# Reshaping a nanobody against a putative zinc ribbon protein

A single histidine sits in a loop beside a helix in this target, a putative zinc ribbon domain-containing protein from Bacteroidota. The surrounding site combines helical surfaces with cysteine-bearing loops. All structures and binding outcomes described here were computed, not measured.

Target sequence: MENKIICQSCGMPLDTEAVKGTEKNGLKSNEYCKYCYEDGTFKNPKMNLEDMENNVKNQMKKLELHEYAIQKAVNILPALKRWKSN

Starting nanobody: QVQLVESGGGSVQAGGSLRLSCAASGNTSSIFYVGWFRQAPGKEREGVAALDTSDGITYYADSVKGRFTVSLDNAKNTVYLQMNSLKPEDTALYYCAAVVKDGDSWYYGFPAKKYWGQGTQVTVSA

Backbone model:
Amino acid sequence: MENKIICQSCGMPLDTEAVKGTEKNGLKSNEYCKYCYEDGTFKNPKMNLEDMENNVKNQMKKLELHEYAIQKAVNILPALKRWKSN
Amino acid sequence: QVQLVESGGGSVQAGGSLRLSCAASGNTSSIFYVGWFRQAPGKEREGVAALDTSDGITYYADSVKGRFTVSLDNAKNTVYLQMNSLKPEDTALYYCAAVVKDGDSWYYGFPAKKYWGQGTQVTVSA
């Protein structure tokens, strides 16, 4: 079984402790990456789902990833915990 | 904090094969995507093949699908591009690039950085 833990805000794989964010008590988050979430709060709290979709798309285009890889990354965003409840 | 060294380029007749290597060093555990790109004289750089290291899914440009195969040797931190049935149109400078999730650049919740190799020349003669 190949379950991958991914950031529930941006979809980044959380496969090392170094990329995990932190809860208010200092423990590593198993739900959010350090680039989205620190000290129990989102670093980009005003961002909505559409903003995150555009950000992921634009950043992956700058990195010249294959279009199918980009679409895959964008398509998972609506199902992530941060964005599900709108 | 990732270094990439390509090797394996050279000259070959049409129909021949070459295998390119892209050896990674440094913080290789942060790599989540490795791509092969090429640039022929007078053309824009194009993506050729790529590997998502988190799930093993590979991607190919239509012009090379069925002829090129990308693969990973985790023990050696090396990505290969096997190029078969080479055509003169495949002549180009070939680059590998690695995308890491723990780069120095943070931007709107997608913190990734791309590192490039120096490139290796592939020349296919008729």
């Amino acid at each position: 079984m190949e379950n991958k833990i991914i950031c529930q805000s941006c979809g980044m794989p959380l496969d090392t402790e170094a990329v995990k964010g932190t809860e208010k008590n200092g423990l590593k988050s198993n739900e959010y990456c350090k680039y989205c979430y620190e000290d129990g709060t989102f670093k980009n709290p005003k961002m909505n789902l559409e903003d995150m979709e555009n950000n992921v798309k634009n950043q992956m285009k700058k990195l010249e990833l294959h279009e199918y890889a980009i679409q895959k990354a964008v398509n998972i965003l609506p199902a992530l915990k941060r964005w599900k409840s709108n | 904090q990732v270094q990439l060294v390509e090797s394996g380029g050279g000259s070959v007749q049409a129909g021949g094969s070459l295998r390119l290597s892209c050896a990674a060093s440094g913080n290789t555990s942060s790599i989540f995507y490795v791509g092969w790109f090429r640039q022929a004289p007078g053309k824009e750089r194009e993506g050729v093949a790529a590997l998502d290291t988190s799930d093993g899914i590979t991607y190919y440009a239509d012009s090379v699908k069925g002829r090129f195969t990308v693969s990973l040797d985790n023990a050696k931190n090396t990505v290969y591009l096997q190029m078969n049935s080479l055509k003169p149109e495949d002549t180009a400078l070939y680059y590998c690039a690695a995308v890491v999730k723990d780069g120095d650049s943070w931007y709107y919740g997608f913190p990734a950085k791309k590192y490039w190799g120096q490139g290796t020349q592939v020349t296919v003669s008729a």

Residues are numbered sequentially along each chain, without an antibody numbering scheme. Each variant was built from the best design so far, called the working design, and compared with it.

## 1. Y33F and F110W

Two changes were made to the binder, Y33F in CDR1 and F110W in CDR3, and predicted binding declined. The binder's Tyr33 had rested against the target's Leu65 and hydrogen-bonded to the backbone of its histidine, His66. The binder's Phe110 had lain against the target's Met60 and Leu63. Losing a hydroxyl or enlarging a ring could each have hurt, but the variant could not be placed reliably. The starting design stayed.

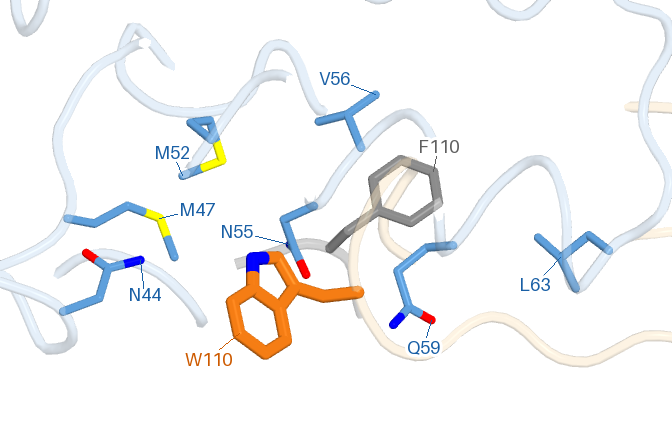
F110W near the target's Val56, Gln59 and Leu63, with the old side chain gray, the new one orange and target residues blue. In every panel, a dashed line is a polar contact in that particular model; the text counts only contacts that most of the models share.

## 2. Y33A and D102N

Against the target, Y33A with D102N made for a far worse predicted binder. Alanine removed both ring and hydroxyl from the binder's position 33, while asparagine neutralized a CDR3 aspartate that had only grazed the target's Tyr35. The lost tyrosine seemed the likelier cause, though no dependable complex emerged to check this. Neither change was kept.

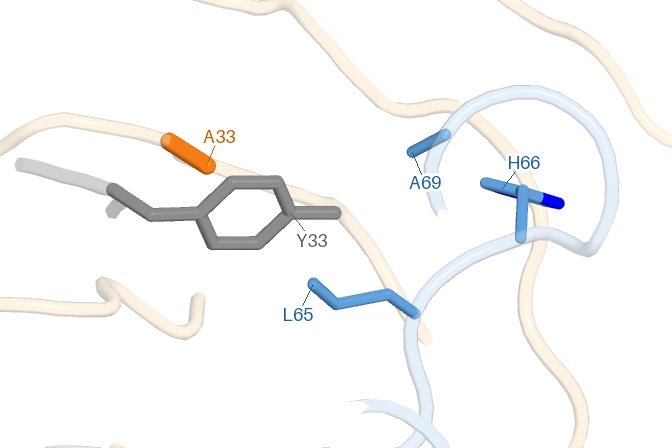
Y33A beside the target's Leu65, His66 and Ala69.

## 3. S105D and Y108T

For predicted binding, the CDR3 pair S105D and Y108T was beneficial. The binder's Thr108 gave up the tyrosine's packing against the target's Met47 and Asn55 but kept the backbone hydrogen bond to Asn55. Its Asp105 just brushed the target's Gln59, where serine had made no steady contact.

Nearby, the binder's Trp106 reached the target's Lys43, its Phe110 reached Val56, and its Val99 moved from Leu63 to Leu65. A smaller side chain may have let the loop settle better. This became the working design.

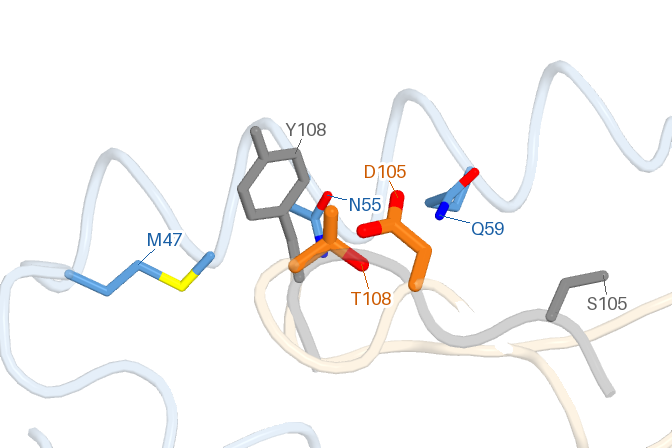
Y108T and S105D with the target's Met47, Asn55 and Gln59.

## 4. V99W and D105Y

With V99W and D105Y, the binder was expected to bind far more weakly than the working design. Both put large rings into CDR3, replacing a valine that met the target's Leu65 and an aspartate at the fringe of the interface. Crowding was plausible, but the modelled arrangement was too uncertain to show it. Both were dropped.

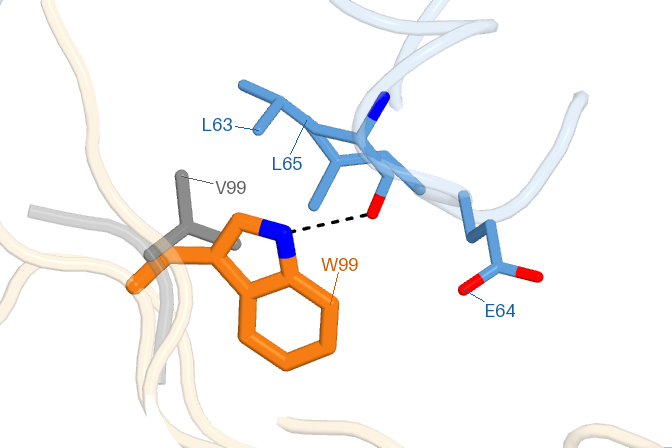
V99W near the target's Leu63, Glu64 and Leu65.

## 5. D52T and T108Y

Set against the working design, the variant with D52T and T108Y was predicted to bind more weakly. In CDR2, threonine could not replace the salt bridge from the binder's Asp52 to the target's Lys72, and the binder's Tyr59 also lost its hydrogen bond to that lysine. The restored Tyr108 regained its packing against the target's Met47 and Asn55, but the CDR3 contacts with Lys43 and Val56 gained in variant 3 disappeared. Either change could have contributed, and neither was kept.

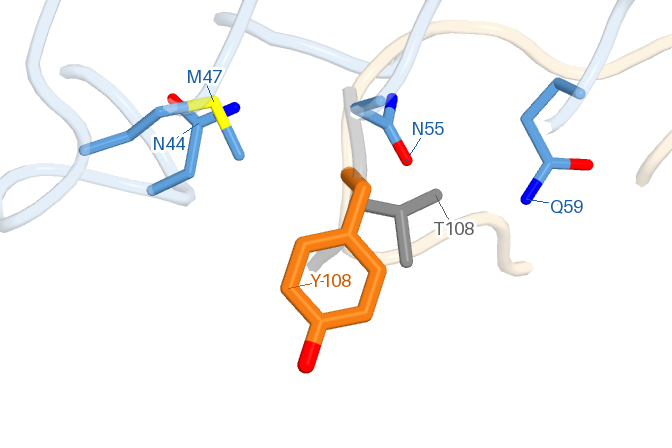
T108Y with the target's Asn44, Met47, Asn55 and Gln59.

## 6. Y59F and K114R

The changes Y59F and K114R brought a steep decline in computed binding. The binder's Tyr59 had lain across the target's His66, Tyr68 and Ala69 and hydrogen-bonded to Lys72. In CDR3, its Lys114 had touched the target's Leu63, bonded to that residue's backbone and formed a salt bridge with Glu64. Arginine keeps the charge but has a broader tip, which may have fitted poorly. Without a trustworthy complex the cause stayed open, and the working design stood.

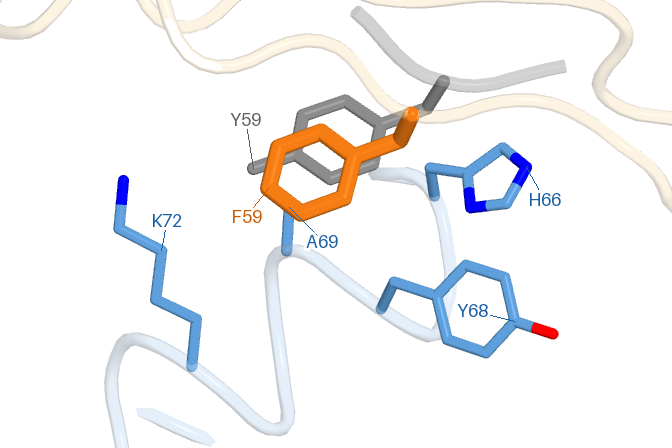
Y59F beside the target's His66, Tyr68, Ala69 and Lys72.

## 7. S54F and K101W

Together, S54F and K101W made for a better predicted binder. In CDR2, Ser54 had touched only the target's Pro13. Phenylalanine added contacts with Lys4 and Ile6, plus a backbone hydrogen bond to Lys4.

In CDR3, Trp101 stayed against the target's Met12 and Pro13 while giving up the lysine's salt bridge to Asp15, contact with Val19 and backbone bond to Tyr35. Covering this nonpolar patch may have been worth more than those interactions. Both changes were carried forward.

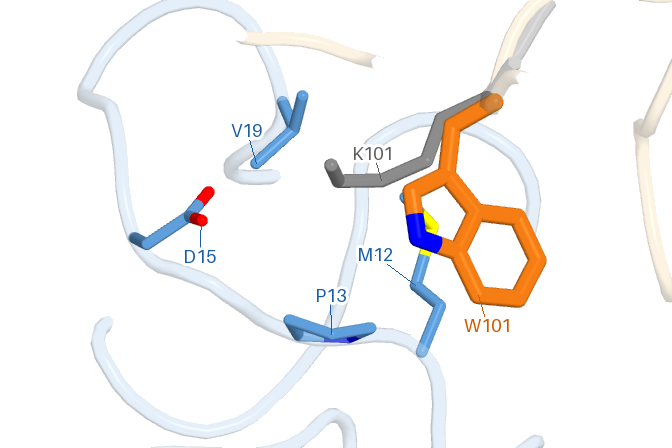
K101W with the target's Met12, Pro13, Asp15 and Val19.

## 8. D55N and Y59F

The CDR2 pair D55N and Y59F was detrimental to modelled binding. The binder's Asn55 only skimmed the target's Met1 and Lys72, where aspartate had formed a salt bridge to Lys72. The binder's Phe59 kept the ring contacts but had no hydroxyl to offer that lysine, and the bridge from its Asp52 vanished too. Stripping the target's Lys72 of these partners probably explained the decline. The pair was discarded.

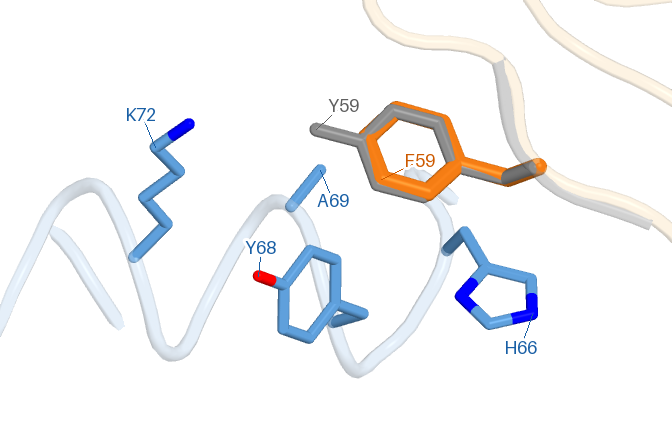
Y59F with the target's His66, Tyr68, Ala69 and Lys72.

## 9. F54Y and D102E

Compared with the working design, the variant with F54Y and D102E was predicted to bind tighter. The changed residues did not explain why: the binder's Tyr54 held no steady contact, and its Glu102, like the aspartate, hardly reached the target's Tyr35.

Elsewhere, the binder's Gly103 gained a backbone hydrogen bond to the target's Tyr35, its Tyr107 bonded to Gln59, and its Thr108 met Lys43. Backbone bonds to the target's His66 and Asn55 were lost, as was a ring contact with its Gln59. This became the working design.

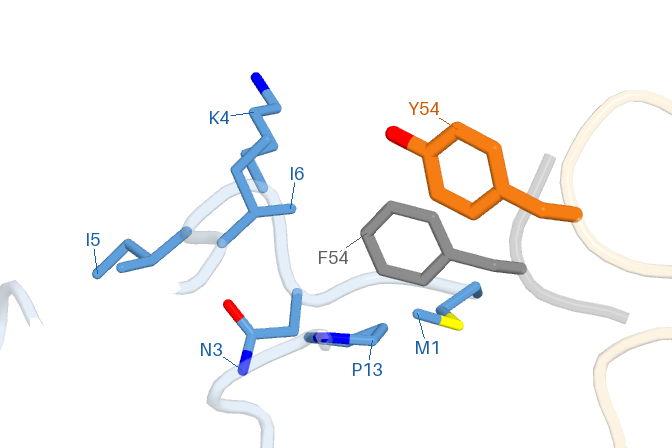
F54Y near the target's Lys4, Ile6 and Pro13.

## 10. Y54D, Y59Q and A112S

Three changes, Y54D, Y59Q and A112S, improved predicted binding. The binder's Asp54 formed salt bridges with the target's Lys4 and Lys72. Glutamine at binder position 59 still touched the target's His66 and Tyr68, though no longer Ala69 or Lys72. The binder's Asp55 and Ile57 now met Tyr68, the aspartate adding a hydrogen bond.

In CDR3, Ser112 made backbone and side-chain hydrogen bonds to the target's Gln59, where alanine had merely grazed Leu63. These gains apparently outweighed the loss of the previous variant's new hydrogen bonds and of a contact with the target's Met12. All three changes were kept, with the credit shared.

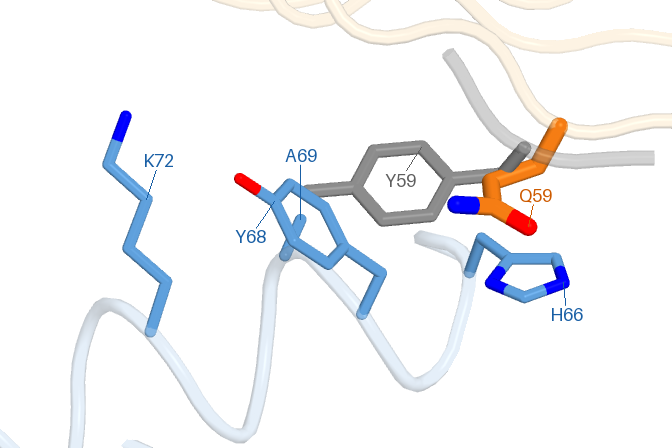
Y59Q beside the target's His66, Tyr68, Ala69 and Lys72.

## 11. Q59Y and P111F

Q59Y with P111F made for a much worse predicted binder. The binder's Tyr59 recovered contact with the target's Ala69, but its Asp54 lost the bridge to Lys72 and its Asp55 let go of Tyr68. The returning ring may have disturbed those CDR2 partners. In CDR3, Phe111 touched the target's Tyr35 but lost the proline's contact with Cys10, and removing proline may also have loosened the loop. The working design was retained.

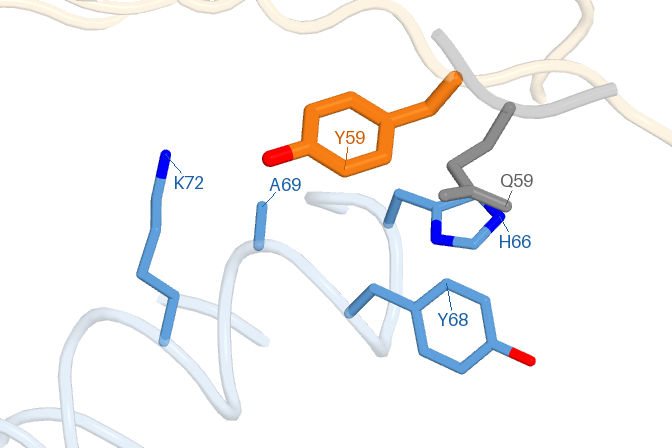
Q59Y with the target's His66, Tyr68, Ala69 and Lys72.

## 12. Y33W, Q59Y and W101P

For computed binding, Y33W, Q59Y and W101P together were strongly detrimental. The binder's Trp33 reached only the target's Leu65, whereas tyrosine had by now also covered His66 and Ala69 while keeping its hydrogen bond. The binder's Tyr59 touched only His66, and its Pro101 kept the target's Met12 and Pro13 but lost Gly11. Other CDR3 residues gained contacts with the target's Gly11 and Met12, but lost them with Leu65, Cys10 and Gln59. None of the changes was kept.

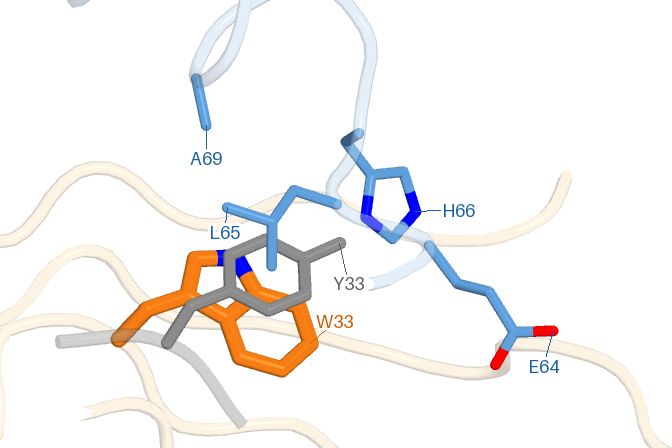
Y33W near the target's Leu65, His66 and Ala69.

## 13. Y33L, Q59L and F110Y

With Y33L, Q59L and F110Y, the binder was expected to bind far more weakly. Leucine could not supply the side-chain hydrogen bond of the binder's Tyr33, and it made position 59 nonpolar. Tyrosine added a hydroxyl to a ring that had nestled among the target's Val56, Met60 and Ala73, a nonpolar setting unlikely to welcome it. No reliable structure tested these ideas, and the variant was set aside.

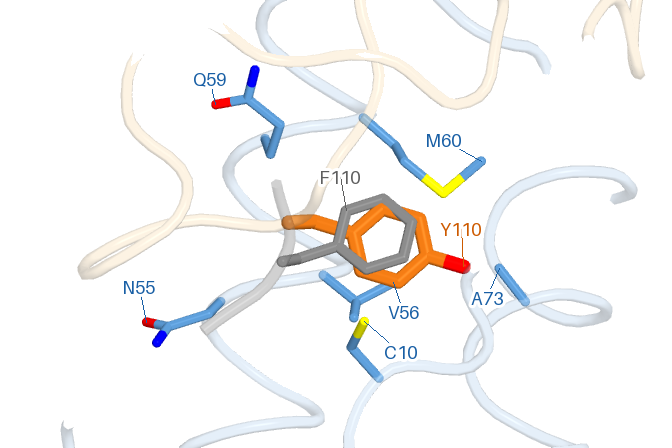
F110Y with the target's Val56, Met60 and Ala73.

## 14. Q59Y and W101K

Against the working design, the Q59Y and W101K variant was predicted to bind much more weakly. Both changes restored starting residues, and the binder shifted on the target. Its Lys101 regained the bridge to the target's Asp15 but left Gly11, Met12 and Pro13. Its Tyr59 again reached the target's Ala69 while, as in variant 11, the Asp54 bridge to Lys72 and the Asp55 bond to Tyr68 broke. That repetition suggested tyrosine no longer suited the remodelled CDR2. Both reversions were rejected.

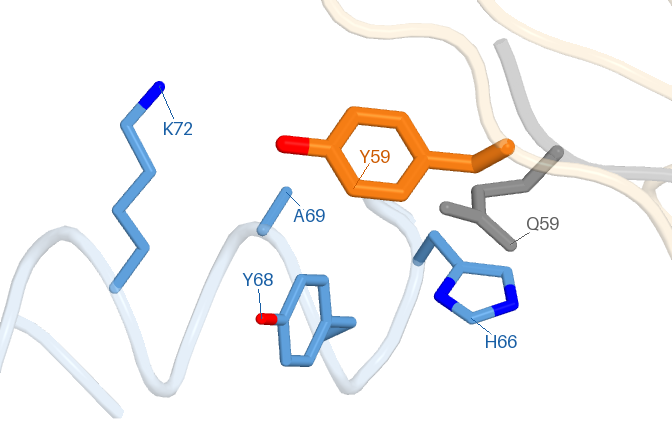
Q59Y near the target's His66, Tyr68, Ala69 and Lys72.

## 15. D55E and W101F

The changes D55E and W101F caused a large decline in predicted binding. Glutamate lengthened a side chain that had engaged both Tyr68 and Lys72 of the target, while phenylalanine offered a smaller ring to the target's Gly11, Met12 and Pro13. Exact reach may have mattered, but the complex was too uncertain to say. The working design stayed.

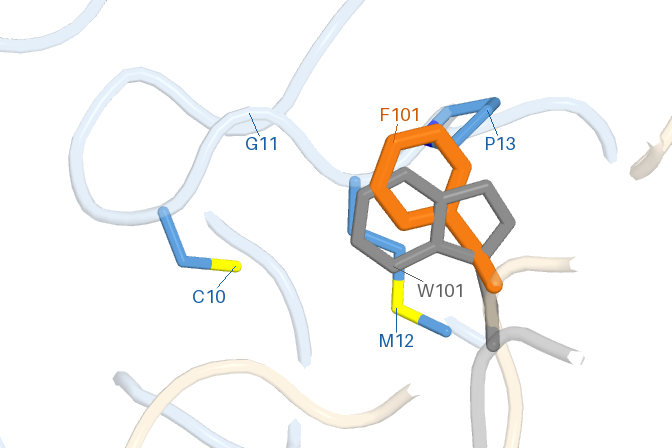
W101F with the target's Gly11, Met12 and Pro13.

## 16. Y33L and G109T

Y33L with G109T made for a far worse predicted binder. Besides removing the CDR1 tyrosine, it replaced a CDR3 glycine lying close to the target's Cys10, Cys36, Asn44, Met52 and Asn55. A branched side chain may not have fitted there, although no credible placement was found. Neither change was kept.

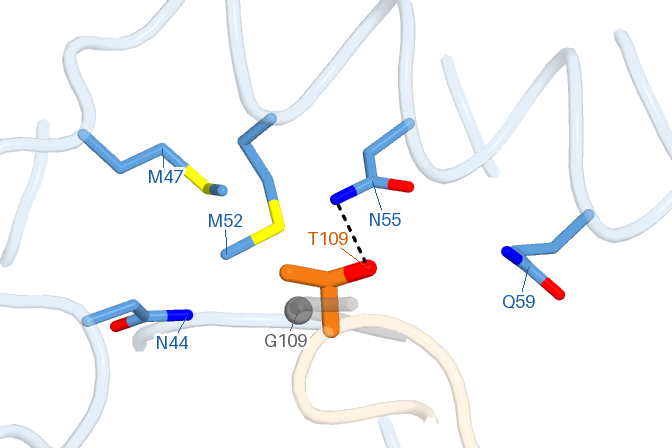
G109T near the target's Asn44, Met52 and Asn55.

## What the target wants

The best design was variant 10, predicted to bind far better than the start, with a confidently modelled interface. It carried S54D, Y59Q, K101W, D102E, S105D, Y108T and A112S.

Final sequence: QVQLVESGGGSVQAGGSLRLSCAASGNTSSIFYVGWFRQAPGKEREGVAALDTDDGITQYADSVKGRFTVSLDNAKNTVYLQMNSLKPEDTALYYCAAVVWEGDDWYTGFPSKKYWGQGTQVTVSA

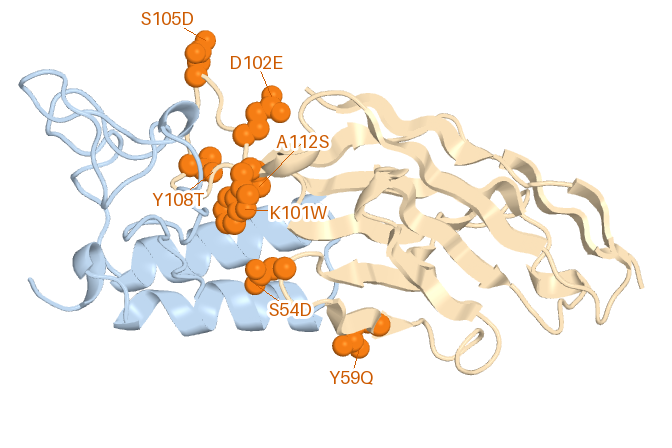
The final complex, with the target pale blue, the binder pale orange and side chains that differ from the start shown as orange spheres.

Because changes always came in groups, preferences at single positions remain inferences. The predictions favored aspartates at binder positions 52, 54 and 55 around the target's Lys72, with glutamine at binder position 59. They favored tyrosine at binder position 33 against the target's Leu65, His66 and Ala69, and every variant replacing it fared worse.

In CDR3, they favored Trp101 over the target's Met12 and Pro13, Phe110 among its Val56, Met60 and Ala73, and Pro111 beside its Cys10 and Tyr35. Small polar residues suited binder positions 108 and 112, near the target's Asn55 and Gln59. The binder's Lys114 and framework Arg45 paired with the target's Glu64.

The predictions argued against neutralizing or lengthening the CDR2 aspartates, returning tyrosine to position 59 once that cluster had formed, and adding bulk at binder positions 99 and 108 to 111.